User: What surface does this nanobody cover on its target, the protein component of ribonuclease P from Negativicutes?

Target: MVKRFTLPKCGRLCQTKSFQAVYRSGKSYTNKLLVLYVLPNRSGKRRIGFAAGKRLGPAVVRNRLKRLLREAYRLHQGEILNGVDLVLVARQPLVKAGQAQTTKAFLEICSKAKLMAEKL

Starting nanobody: QVQLQESGGGLVQPGGSLRLSCSASGSVFDIIEMGWYRQALGKQRELVANITYSGTPLYIDSVKGRFTISRDNAKNMVYLQMNSLKPEDTAVYFCNAIKLTDVERLELDDYWGQGTQVTVSS

Reply: It covers a strand face and neighbouring helices and loops, rich in basic and aromatic side chains. All structures and binding effects here are computed, not measured. Numbering runs sequentially along each chain, without an antibody scheme. Each candidate carries nanobody swaps on the parent, the best design so far, and replaces it only by improving on it.

User: Does binding rise after E33Y?

Reply: No, predicted binding falls sharply. In CDR1, E33 hydrogen-bonds to target Y37. With tyrosine, no reliable complex emerges, perhaps because the ring cannot stand in for a carboxylate.

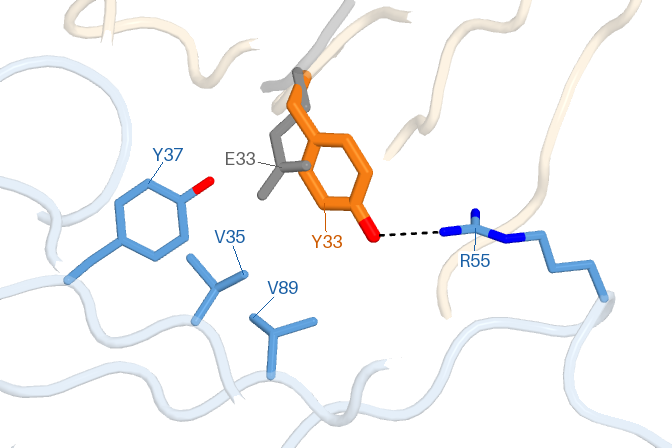
E33Y near target Y37 and R55, with old side chain gray, new orange and target residues blue. Here and below, any dashes link polar atoms that lie close in one sampled model; the text counts only contacts that most of the models share.

User: Is D30P with E33S worse than the parent?

Reply: Yes, far worse in the prediction. These CDR1 acids hydrogen-bond to target Q20 and Y37 respectively. Without them the pose is uncertain, and either swap could be responsible.

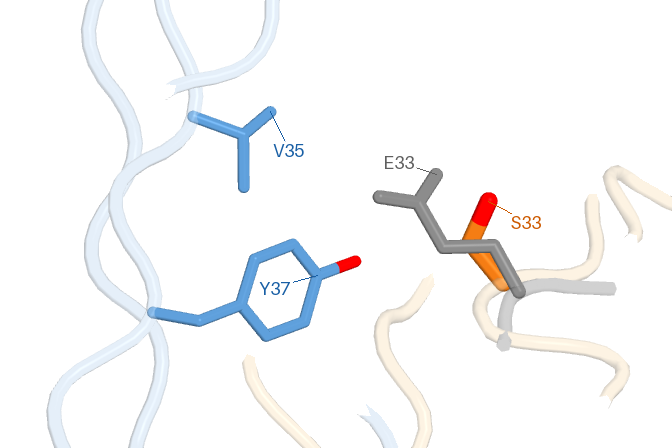
E33S beside target V35 and Y37.

User: What is the net effect of L58Y?

Reply: A predicted gain, making this the parent. The CDR2 leucine lies against target R91, while tyrosine also reaches target N31 and K32. Its broader ring probably covers these loop residues better.

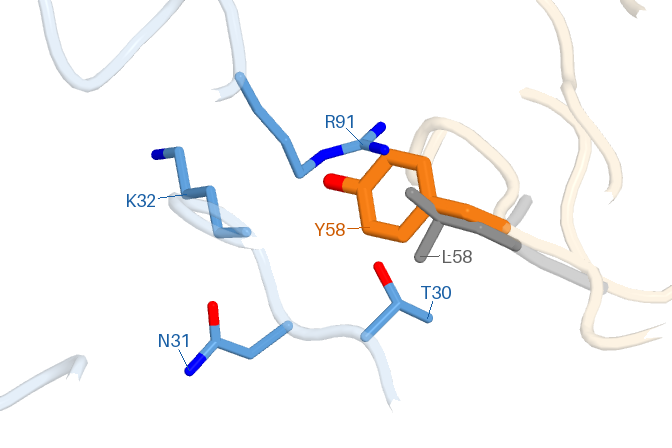
L58Y with target N31, K32 and R91.

User: How well does it bind after F29S?

Reply: Probably about as well as before. CDR1 position 29 gives up contact with target Q20 and R24, and binder Y53 loses its hydrogen bond to R24. Binder D30 gains a salt bridge to that arginine, which may compensate.

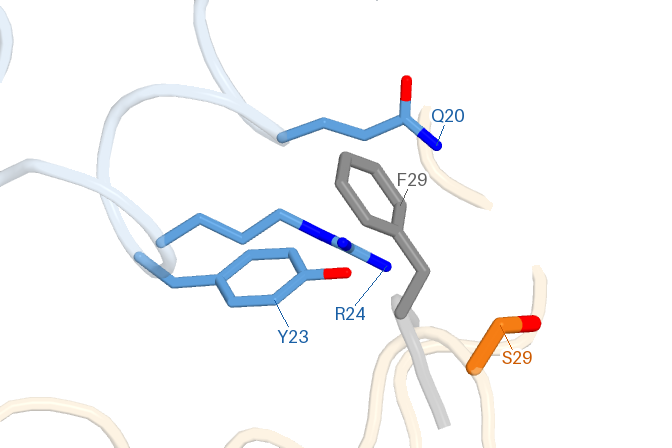
F29S near target Q20 and R24.

User: Do V103P and D110L strengthen binding?

Reply: No, predicted binding drops steeply. In the parent's CDR3, V103 touches target T16 and D110 forms a salt bridge with target R55. The candidate has no dependable pose. Proline could distort the loop, and leucine cannot pair with a charge.

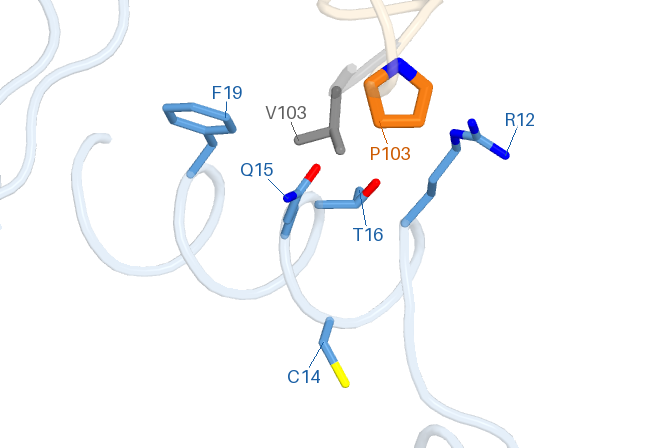
V103P near target T16 and F19.

User: Is I32T with V103A worse than the parent?

Reply: No, it is predicted to be better and becomes the parent. In CDR1, T32 keeps contact with target Y23 but loses F19. A103 leaves target T16 to touch Q20 and form a backbone hydrogen bond with F19. Binder E104 gains target K17 and S18, and binder L106 gains Y23, although binder L108 loses its backbone bond to target K54. Smaller side chains may let CDR3 resettle, but neither swap is isolated.

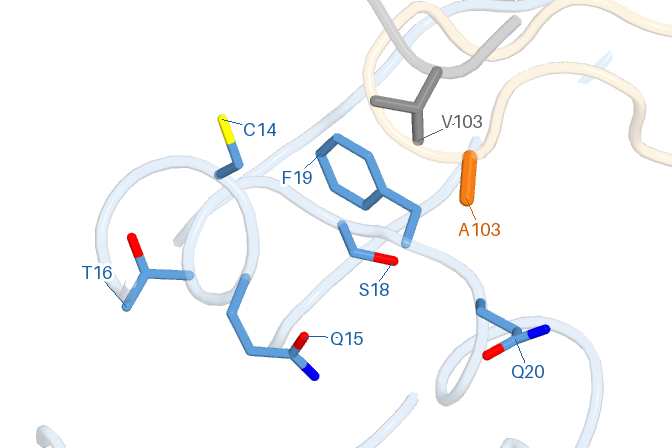
V103A near target T16, F19 and Q20.

User: What do I98V and L100P do overall?

Reply: They bring a large predicted loss. CDR3 position 98 grazes target R55 either way. L100 rests against target Q20 and Y23, whereas proline only brushes Y23. Binder A103 loses its contacts and binder D30 its hydrogen bond. New CDR3 contacts with target A51 and K66 apparently cannot compensate.

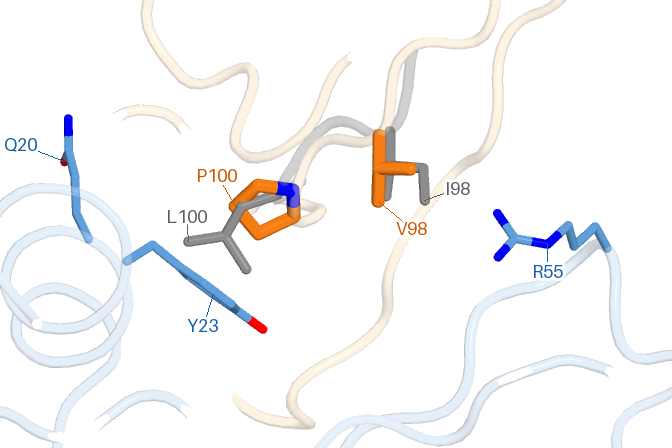
L100P and I98V with target Q20, Y23 and R55.

User: How does it fare after T101I?

Reply: Predicted binding stays much the same. This CDR3 threonine has no lasting target contact, and isoleucine only skims target K54. Binder D109 loses its salt bridge to that lysine without evident cost.

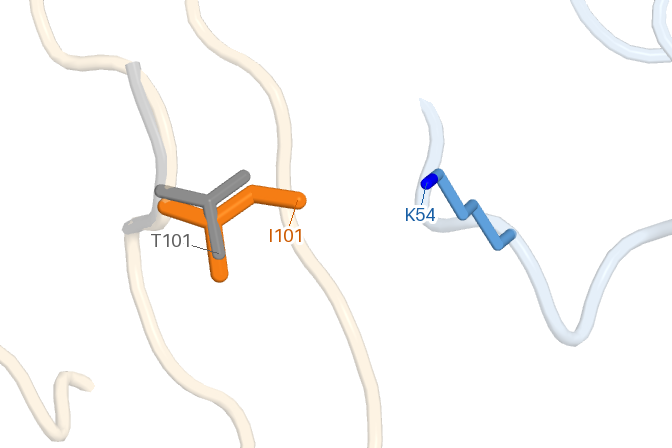
T101I beside target K54.

User: Does binding rise with N50Q and A103W?

Reply: No, it is predicted to fall. In CDR2, Q50 turns a faint contact with target R91 into a hydrogen bond. W103, however, trades target F19 and Q20 for T16. CDR3 loses the other contacts that arrived with T32 and A103, bonding to target R12 and K66 instead. Bulk at 103 may displace the loop, though N50Q could contribute.

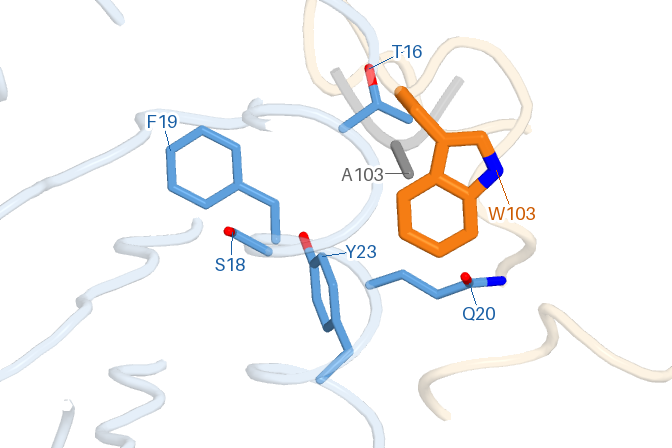
A103W near target T16, F19 and Q20.

User: Is T52R worse than the parent?

Reply: Yes, by a wide predicted margin. T52 hydrogen-bonds to target S28 and sits against Y37. Arginine keeps Y37 and reaches target T30 and V35, but binder positions 52, 54 and 56 all lose their bonds to S28. The long side chain seems to disrupt CDR2's hold on this strand.

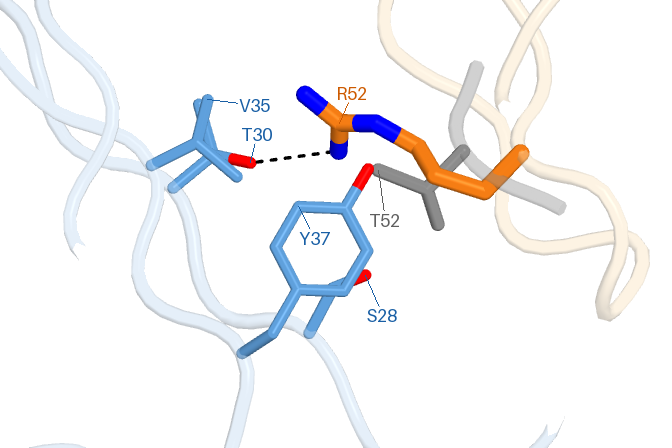
T52R with target S28, T30, V35 and Y37.

User: What is the net effect of S54N and E104R?

Reply: Essentially none is predicted. Like serine, binder N54 hydrogen-bonds to target S28. R104 keeps target S18 and exchanges K17 contact for a bond to T16's backbone. Those retained contacts may explain why a charge reversal is tolerated.

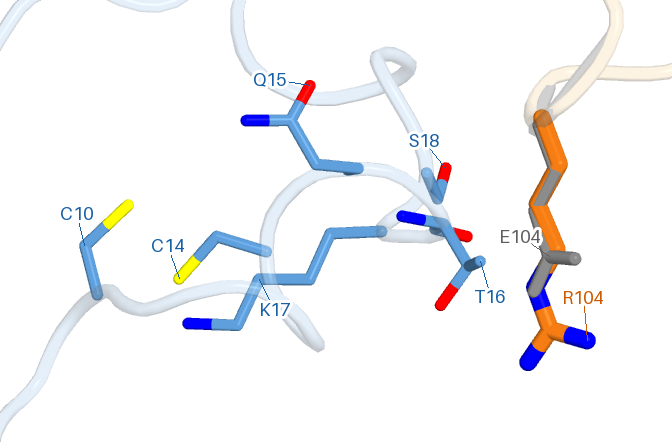
E104R near target T16, K17 and S18.

User: How well does it bind after Y58D and D110S?

Reply: Probably far less well. D58 forms a salt bridge with target R91 but gives up N31 and K32. S110 still touches target R55, without the salt bridge. Binder E104 and L106 also shed contacts, although binder L108 regains its backbone bond to target K54. Both swaps may cost something.

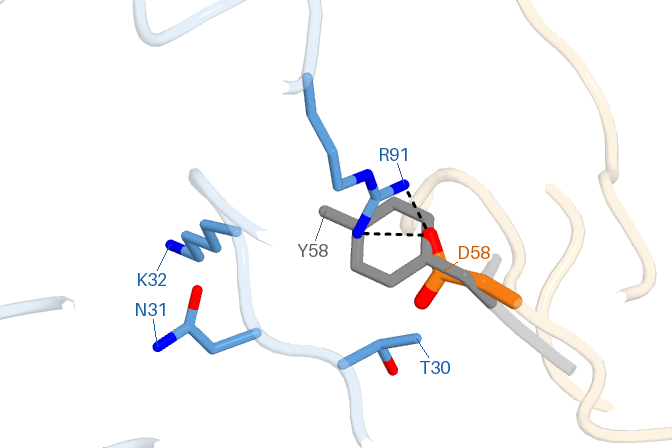
Y58D with target K32 and R91.

User: Do D30E and Y58D improve binding?

Reply: No, predicted binding falls. The longer E30 loses the hydrogen bond to target Q20, and D58 again trades broad contact for a salt bridge with target R91. That charge pair seems a poor substitute for the ring, though aspartate never appears alone.

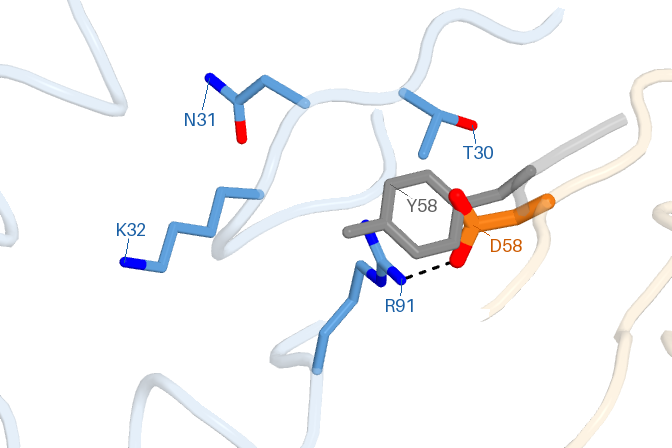
Y58D near target N31, K32 and R91.

User: Is L100I with L108F worse than the parent?

Reply: Yes, much worse in the model. I100 keeps target Q20 and Y23. F108 keeps target A51 but loses G53, and binder D109 loses some contact with target K54. These modest changes do not explain so large a drop.

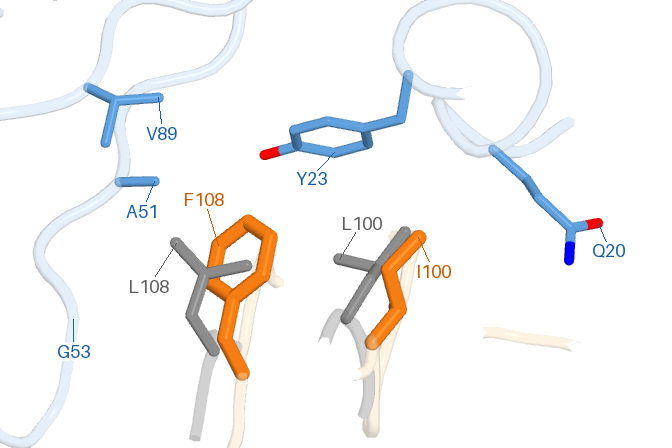
L108F and L100I with target Y23, A51 and G53.

User: What do V28T and S54D do overall?

Reply: They give a predicted gain and carry forward. CDR1 position 28 makes no lasting target contact either way. D54 keeps serine's hydrogen bond to target S28, adds one to its backbone and nestles against K27 and S28, while binder L108 loses target A51. An acid beside a lysine plausibly helps, although V28T may act indirectly.

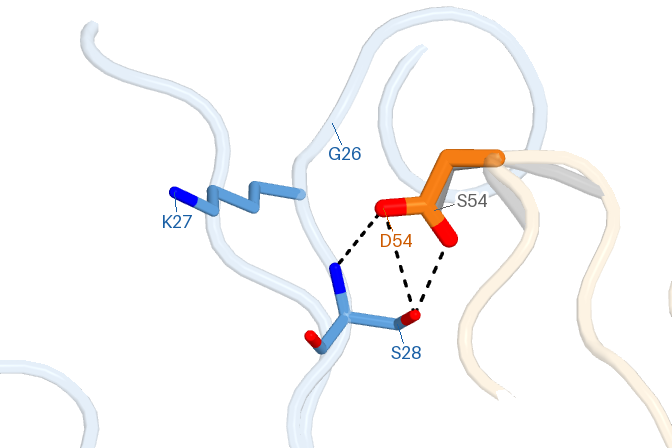
S54D beside target K27 and S28.

User: How does it bind after E104Q and D110Q?

Reply: Probably less well. Q104 keeps target S18 but loses K17, and Q110 touches target R55 without a salt bridge. Since an earlier candidate tolerates losing the acid at 104, position 110 is the likelier cause.

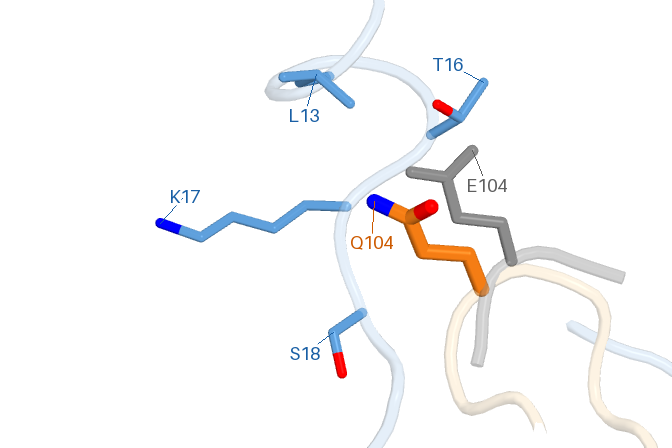
E104Q near target K17 and S18.

User: Does binding rise after D54S and T56S?

Reply: No, it is predicted to fall. S54 keeps both hydrogen bonds to target S28 but loses K27 contact. S56 exchanges its two bonds to S28 for one to target T30, which binder Y58 now also touches. Either swap could loosen CDR2's grip.

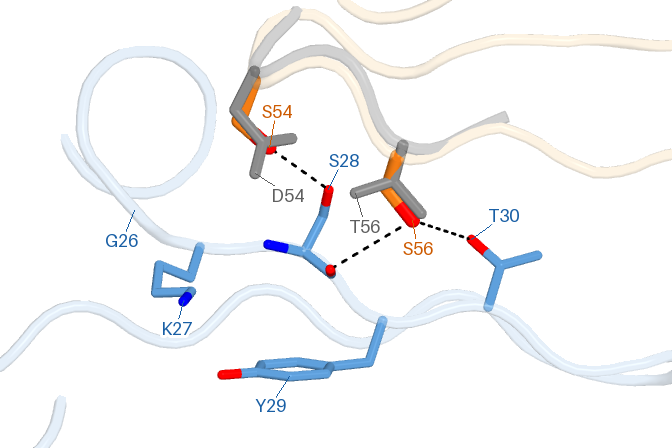
D54S and T56S with target K27, S28 and T30.

User: Which design is best overall?

Reply: The one combining V28T, I32T, S54D, L58Y and V103A. It has a confidently modelled interface and is predicted to bind far better than the start.

Final nanobody: QVQLQESGGGLVQPGGSLRLSCSASGSTFDITEMGWYRQALGKQRELVANITYDGTPYYIDSVKGRFTISRDNAKNMVYLQMNSLKPEDTAVYFCNAIKLTDAERLELDDYWGQGTQVTVSS

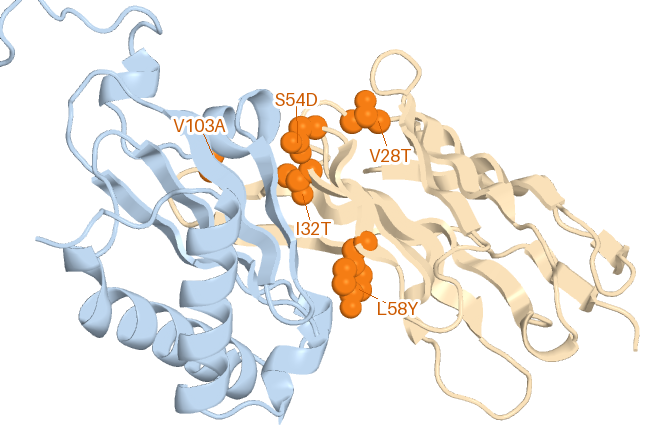
The final complex, with target pale blue, binder pale orange and side chains differing from the start as orange spheres.

User: What does this target want from a binder?

Reply: The predictions favor short polar side chains around target S28, supplied by binder T52, D54 and T56, and an aromatic at binder 58 spanning target N31, K32 and R91. They favor acids at binder 33 and 110, facing target Y37 and R55, with D30 facing target Q20.

In CDR3, the favored design has a small residue at 103, whose backbone meets target F19, and leucines at 100, 106 and 108. L106, never swapped, lies against target F19, Y23, G49, F50 and V87. Binder positions 29, 101 and 104 look more forgiving.

The predictions argue against arginine at binder 52 and tyrosine at 33. With less certainty, because the swaps come in pairs, they also discourage prolines at 30, 100 and 103, bulky rings at 103 and 108, aspartate at 58 and loss of the charge at 110.